Mutating a nanobody against the oxidoreductase ResA

The starting design is a nanobody that sits mostly on surface loops of ResA, a thiol-disulfide oxidoreductase from Planctomycetes bacterium Poly30, gripping with its three CDR loops and part of its framework. All the structures and binding effects described here come from computation, not from measurement.

The target sequence: MLPAAGRTVLVDTRGKSHDINATLASGKQVAFVFWQPWCTSCKAEAPVASQAATRFSSELEVIGVVSGPEGSVDEDAMKEALFSWGMTYPSIRDTSMELTNGLGIEGAPTIVIVNPDGSIAYNAHVAPEEWGHRTTQ

The starting nanobody: EVQLVESGGGLVQPGGSLRLSCTASGMILSNSFMGWYRQAPGNQRELAATILSDGTTNYADSVKGRFTISRDKNTVYLQMNSLKPEDTAVYYCHLFRGSPDTWYRIYWGQGTQVTVSS

Predicted starting complex, target first:
Amino acid sequence: MLPAAGRTVLVDTRGKSHDINATLASGKQVAFVFWQPWCTSCKAEAPVASQAATRFSSELEVIGVVSGPEGSVDEDAMKEALFSWGMTYPSIRDTSMELTNGLGIEGAPTIVIVNPDGSIAYNAHVAPEEWGHRTTQ
Amino acid sequence: EVQLVESGGGLVQPGGSLRLSCTASGMILSNSFMGWYRQAPGNQRELAATILSDGTTNYADSVKGRFTISRDKNTVYLQMNSLKPEDTAVYYCHLFRGSPDTWYRIYWGQGTQVTVSS
Repeated sequence: MLPAAGRTVLVDTRGKSHDINATLASGKQVAFVFWQPWCTSCKAEAPVASQAATRFSSELEVIGVVSGPEGSVDEDAMKEALFSWGMTYPSIRDTSMELTNGLGIEGAPTIVIVNPDGSIAYNAHVAPEEWGHRTTQ
Repeated sequence: EVQLVESGGGLVQPGGSLRLSCTASGMILSNSFMGWYRQAPGNQRELAATILSDGTTNYADSVKGRFTISRDKNTVYLQMNSLKPEDTAVYYCHLFRGSPDTWYRIYWGQGTQVTVSS
């Protein structure tokens, strides 16, 4: 389950706010894509997630998550990855690790898809074969 | 396999001090960091302090000036001074273990109880 309210407005790396509860209430799924700039497997997943974000934009919101306190991520490397990996979706810095911990994330890459009712539709280390239109396992 | 062994919790009066320690087994890779999170009854687990491999520290606002995190190789310490009742919580050692090629792992200690009571 998605953690309780109060931490569901996330600010991306460009300063834009994303209200996760409002998105879920609108009937969309939210996909969190956990990544790090040094993570080669994460790089491989970024184009797939970007295509899904574009293709399923009416039913799915994709948000990248870079976990770790201030100073733990090379900012230049992160900016380079945001540009060069072809990510069409925004990313947030989870500096407190509260989103990461609240979703029980224990490694990257991890893709977690949350249903409008807050239940977890998907949680794995690779992109799903099918995005945005089913909640079946 | 990495294991985290914590110690140092206990009961202390307001204004008192405790020192927590946590030792991580195995090699700590570059791009890894350690820290302490805490969870009070009825609350979510929250950051208290982190320390990076280069010595950079981060603190929650609620503990700044009272808590000091330090590190000696694979052992992290949390010196907690001027303790208040609101610091009562289970304190969890945390390791973010990075990998240079594919993935990271997050490890947690079992938790150690800190109780601040008059």

Residues are numbered sequentially along each chain, without an antibody numbering scheme. The nanobody's Phe33 in CDR1, with Thr50, Leu52 and Asn58 in CDR2, covers the target loop from Gly68 to Ser72. In CDR3, Phe96 touches the target's Trp38 and Met97, Ile106 also meets Met97, Tyr104 lies against the target's Gln36, Trp38, Gly107 and Ala108, and Asp101 hydrogen-bonds to the target's Thr40. From the framework, Tyr37 reaches the target's Ser96 and Met97, and Trp108 rests on the target's Asn101.

Each step mutates the nanobody and compares the result with the parent sequence, meaning the best design up to that point.

The first step, Phe96→Ile in CDR3, is predicted to bind much more weakly. The phenylalanine spans the target's Trp38 and Met97, and with isoleucine the nanobody has no reliable placement. An aromatic ring is a good partner for both an indole and a methionine sulfur, and a shorter, branched side chain probably cannot bridge them. The parent sequence stays.

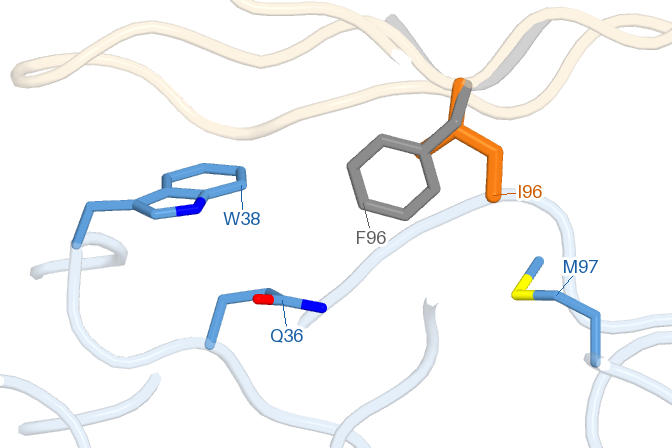
Phe96→Ile laid onto the earlier design's pose near the target's Gln36, Trp38 and Met97, with the old side chain gray, the new one orange and target residues blue. Dashes in these pictures mark polar contacts in a single prediction; a bond that most other predictions lack is treated as absent in the text.

Next door, Arg97→Gln is expected to help. Neither side chain makes lasting contact with the target, so the contacts do not explain the gain. Removing a positive charge may act indirectly on CDR3. Gln97 joins the parent sequence.

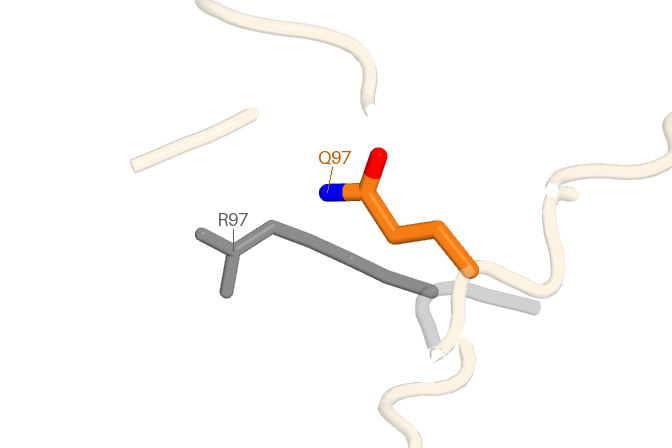
Arg97→Gln, with no target residue near enough to draw.

Ser99→Phe, also in CDR3, is superior by the score. The serine only grazes the target's Trp38, and the much larger phenylalanine does no more than that. There is no sign of new ring stacking, and the source of the benefit is unclear. Phe99 is carried forward alongside Gln97.

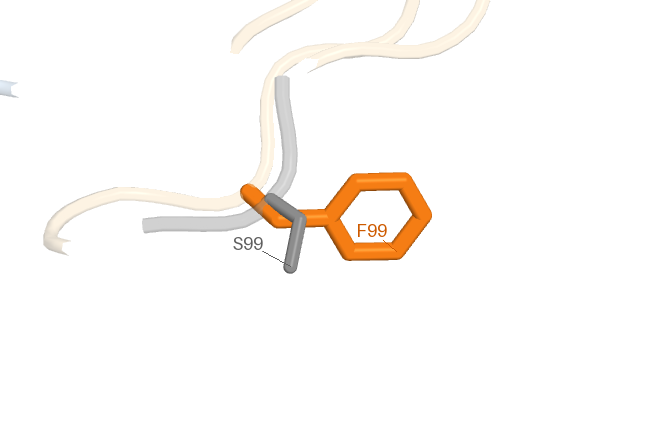
Ser99→Phe, with no target residue within drawing range.

With Ile106→Gln, the nanobody is expected to be a far weaker binder. In the parent sequence this CDR3 isoleucine rests against the target's Met97 and Glu106, while the mutant finds no dependable binding position. A polar amide is likely a poor replacement for hydrocarbon next to methionine, since it needs hydrogen-bond partners once it leaves water. Isoleucine stays.

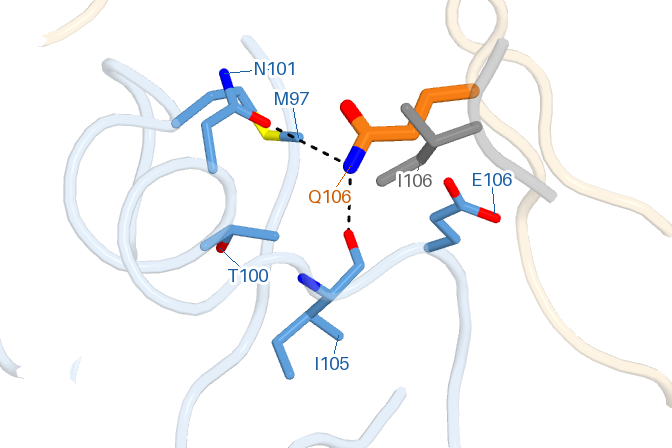
Ile106→Gln beside the target's Met97, Thr100, Asn101, Ile105 and Glu106.

Phe96→Ile comes up again, now alongside Gln97 and Phe99, and is far inferior by the score. As before, the ring that joins the target's Trp38 and Met97 is gone and no convincing complex emerges. The nearby CDR3 changes evidently do not make up for it, and the mutation is dropped.

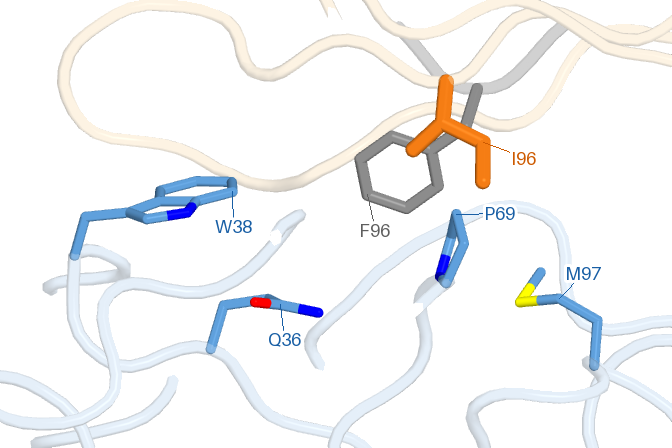
Phe96→Ile among the target's Gln36, Trp38, Pro69 and Met97.

The next step, Gly98→Lys in CDR3, is expected to hurt. Glycine just brushes the target's Trp38, whereas lysine lies properly against it. But the nanobody's Phe96 loses its own hold on Trp38, and its Phe33 and Asn58 lose the target's Gly68 and Pro69, respectively. The long side chain seems to win its contact by displacing others, and the parent sequence keeps glycine.

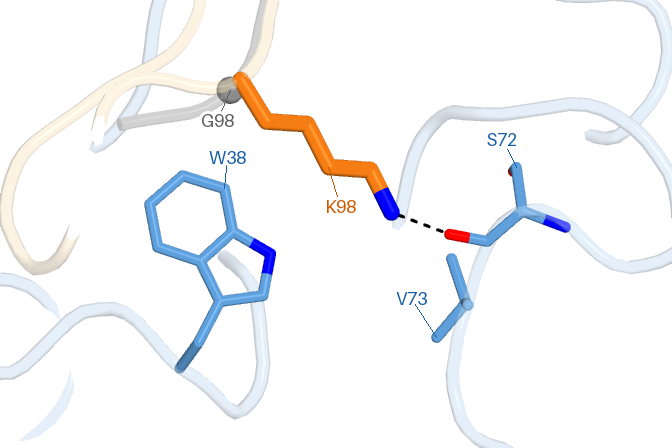
Gly98→Lys with the target's Trp38, Ser72 and Val73.

In CDR2, Thr56→Gly is predicted to bind about as tightly as the parent sequence. The threonine's faint contact with the target's Glu70 disappears, and elsewhere the nanobody's Gln44 meets the target's Ala4. This side chain at the rim appears to contribute little. With nothing gained, the mutation is not adopted.

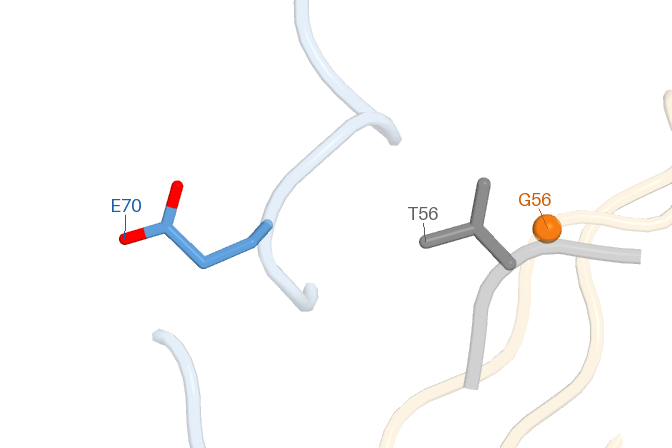
Thr56→Gly near the target's Glu70.

Gly98→Arg is predicted to bind far more weakly. Where glycine sits lightly beside the target's Trp38, arginine leaves the complex without a well-defined arrangement. Arginine often stacks well on tryptophan, but it needs room to do so. Taken with the lysine result, this suggests that a long, positive side chain does not fit here, or that the loop depends on glycine's backbone freedom. Glycine remains.

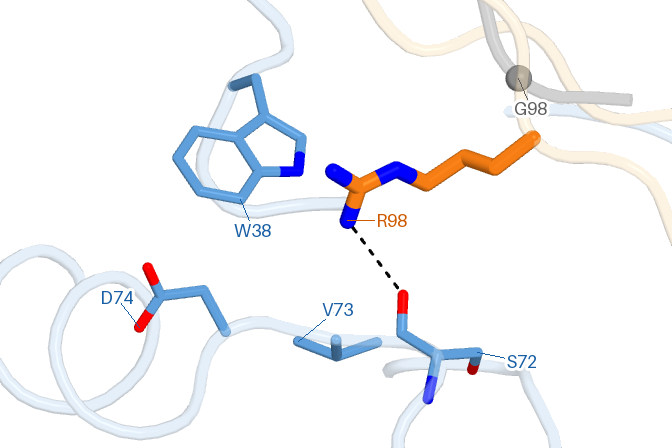
Gly98→Arg with the target's Trp38, Ser72, Val73 and Asp74.

Leu52→Ser in CDR2 is expected to hurt badly. The leucine covers the target's Gly71 and Ser72, and the serine version cannot be placed with any certainty. Such small target residues leave their backbone exposed, and a leucine can lie across it. Serine is probably too short and too polar for that job, so it is discarded.

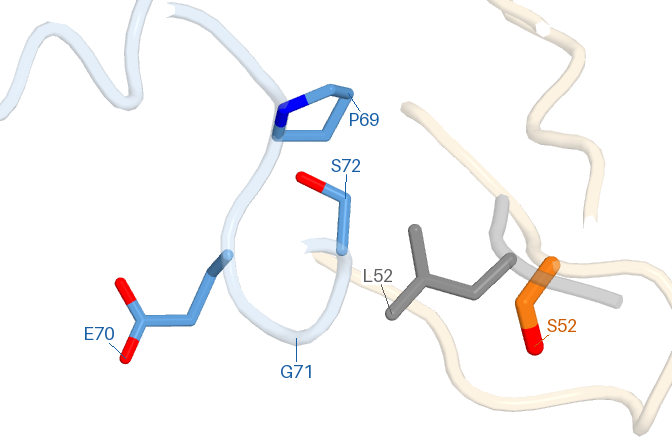
Leu52→Ser against the target's Pro69, Glu70, Gly71 and Ser72.

In CDR1, Phe33→Ile gives what is expected to be a much weaker binder. The parent's ring touches the target's Gly68, Pro69, Ser72 and Met97, linking that loop to the methionine patch. With isoleucine, no trustworthy binding mode is found. Flat rings sit well against proline and glycine, so shape likely matters here as well as hydrophobicity. Phe33 is retained.

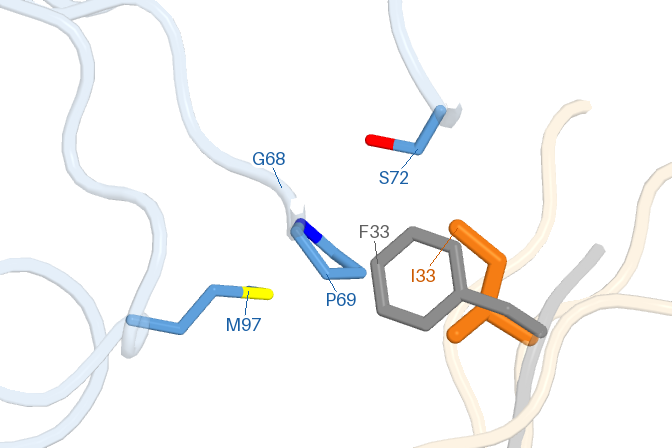
Phe33→Ile laid onto the earlier design's pose, with the target's Gly68, Pro69, Ser72 and Met97.

Asn31→Ile, in the same loop, is far inferior by the score. Asparagine skims the target's Trp38, and isoleucine keeps no regular contact at all. The nanobody's Leu52 picks up the target's Pro69, but Asn58 lets go of that proline, and the nanobody's His94 and Phe96 lose the target's Met97 and Trp38, respectively. Losses this widespread suggest that the branched side chain reshapes CDR1 or shifts the whole nanobody. The parent sequence is unchanged.

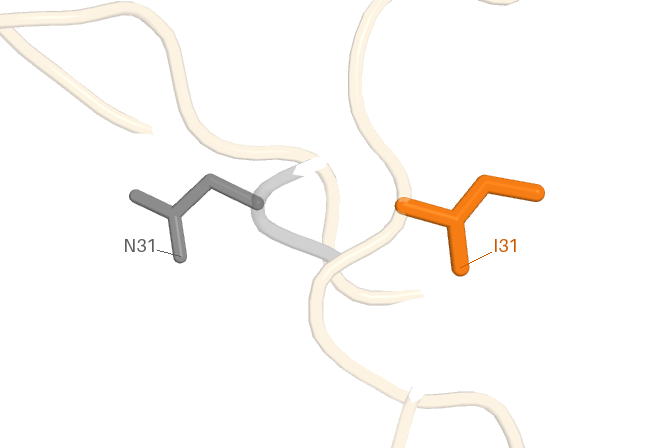
Asn31→Ile, with the old binder laid onto the new pose and no target residue close enough to draw.

The step Phe33→Tyr is predicted to bind much more weakly. It adds only a hydroxyl to the ring that lies among the target's Gly68, Pro69, Ser72 and Met97, yet the nanobody no longer settles into a clear position. Together with the isoleucine result, this points to a snug site that suits a plain ring and has no room or partner for a polar tip. Phenylalanine stays.

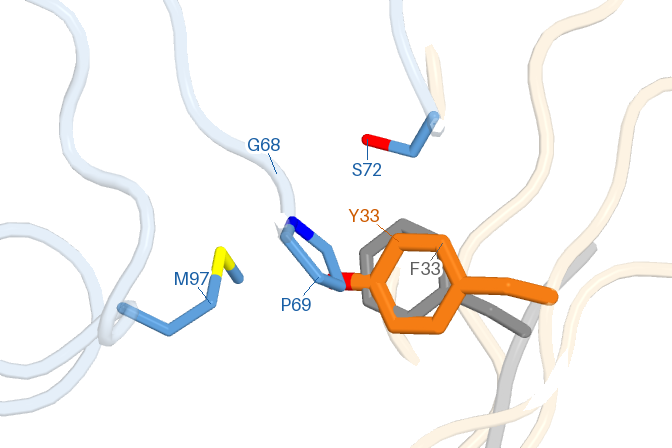
Phe33→Tyr among the target's Gly68, Pro69, Ser72 and Met97.

Back in CDR3, Tyr104→His is expected to hurt a great deal. Histidine keeps tyrosine's contacts with the target's Gln36, Gly107 and Ala108 and adds a backbone hydrogen bond to Ala108, but it misses Trp38. The nanobody's Gln44 and Trp103 gain the target's Ala4 and Ala108, respectively, while its Asn58 leaves the target's Pro69 and its Asp101 loses a hydrogen bond to the target's Thr40. The smaller, more polar ring probably fills this site too poorly, and it is not kept.

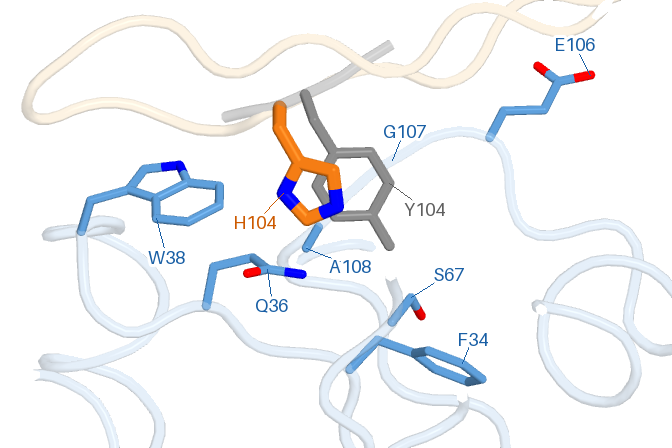
Tyr104→His with the target's Phe34, Gln36, Trp38, Ser67, Glu106, Gly107 and Ala108.

Tyr104→Thr is expected to be a far weaker binder. Threonine still touches the target's Gln36 and forms hydrogen bonds to Trp38 and the Ala108 backbone, but gives up tyrosine's close fit against Trp38, Gly107 and Ala108. Elsewhere, the nanobody's Tyr37 and Trp103 gain the target's Met97 and His125, respectively, and its Leu47 loses the target's Ser96. Both replacements at this position suggest that extra hydrogen bonds do not repay the loss of a large aromatic surface. Tyrosine remains.

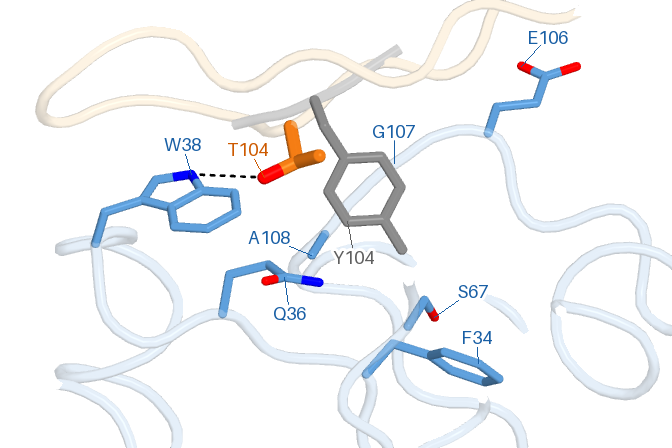
Tyr104→Thr with the target's Phe34, Gln36, Trp38, Ser67, Glu106, Gly107 and Ala108.

With Thr57→Ala in CDR2, the nanobody is predicted to bind more tightly. Neither residue engages the target in a sustained way, so the contacts offer no explanation, though an effect on the neighboring Asn58 is conceivable. Ala57 joins Gln97 and Phe99 in the parent sequence.

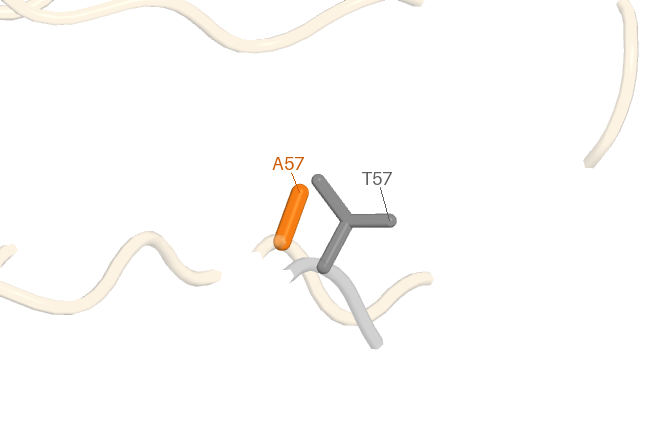
Thr57→Ala, with no target residue near enough to show.

Gly98→Lys, repeated on this new parent sequence, is far inferior by the score. Lysine again turns glycine's slight touch on the target's Trp38 into fuller contact, and here it also hydrogen-bonds to the target's Ser72 backbone. The nanobody's Phe33, Tyr37 and Asn58 gain the target's Gly71, Met97 and Glu70, respectively. However, Phe33 slips off Gly68 and Met97, and the nanobody's Asn31 loses Trp38. Once more, a long side chain appears to push its neighbors out of place, and glycine is kept.

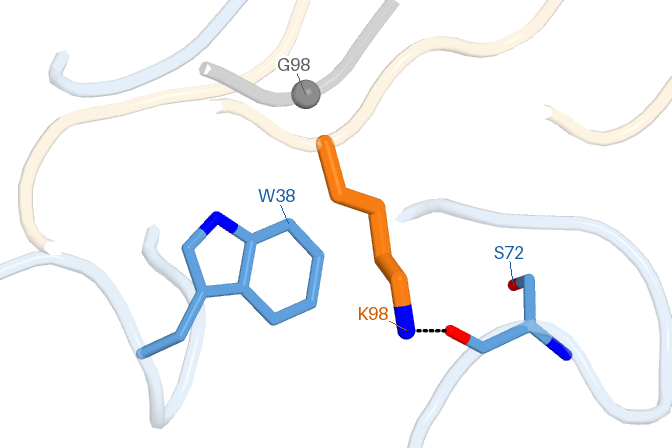
Gly98→Lys next to the target's Trp38 and Ser72.

The best design overall carries Thr57→Ala, Arg97→Gln and Ser99→Phe. It is predicted to bind much more tightly than the starting nanobody, although its modeled interface is only moderately certain.

The final sequence: EVQLVESGGGLVQPGGSLRLSCTASGMILSNSFMGWYRQAPGNQRELAATILSDGTANYADSVKGRFTISRDKNTVYLQMNSLKPEDTAVYYCHLFQGFPDTWYRIYWGQGTQVTVSS

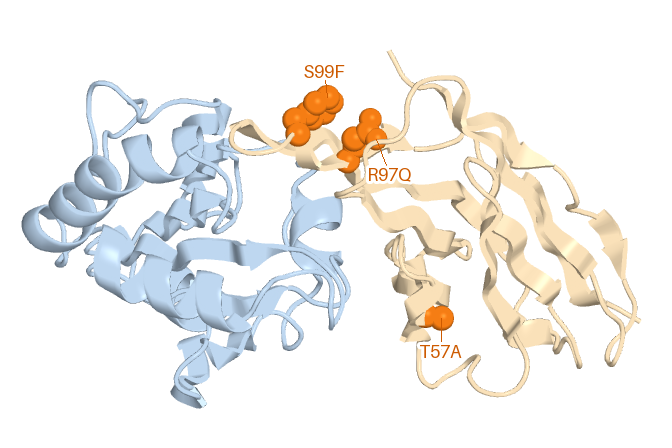
The whole final complex, with the target pale blue, the nanobody pale orange and the side chains that differ from the start as orange spheres.

The predictions favor a binder that covers the target's Trp38, Met97 and Gly68–Ser72 loop with well-fitted, largely nonpolar side chains. On this nanobody, that means a plain phenyl ring at 33 against the loop and Met97, another at 96 between Trp38 and Met97, and a large aromatic such as tyrosine at 104 along Gln36, Trp38, Gly107 and Ala108. It also means aliphatic bulk at 52 over the target's Gly71 and Ser72, and at 106 beside Met97. Hydrogen bonds to the target's Thr40, Ser96, Glu106 and Ala108, among others, surround this core.

The models argue against shrinking these anchors or making them more polar, against lysine or arginine in place of the nanobody's Gly98, and against isoleucine in place of its Asn31. A new contact or hydrogen bond is a poor guide when existing ones are lost along with it. The predicted gains come instead from nanobody positions 57, 97 and 99, which have little or no direct contact, so the favored approach is to preserve the core and explore the residues around it.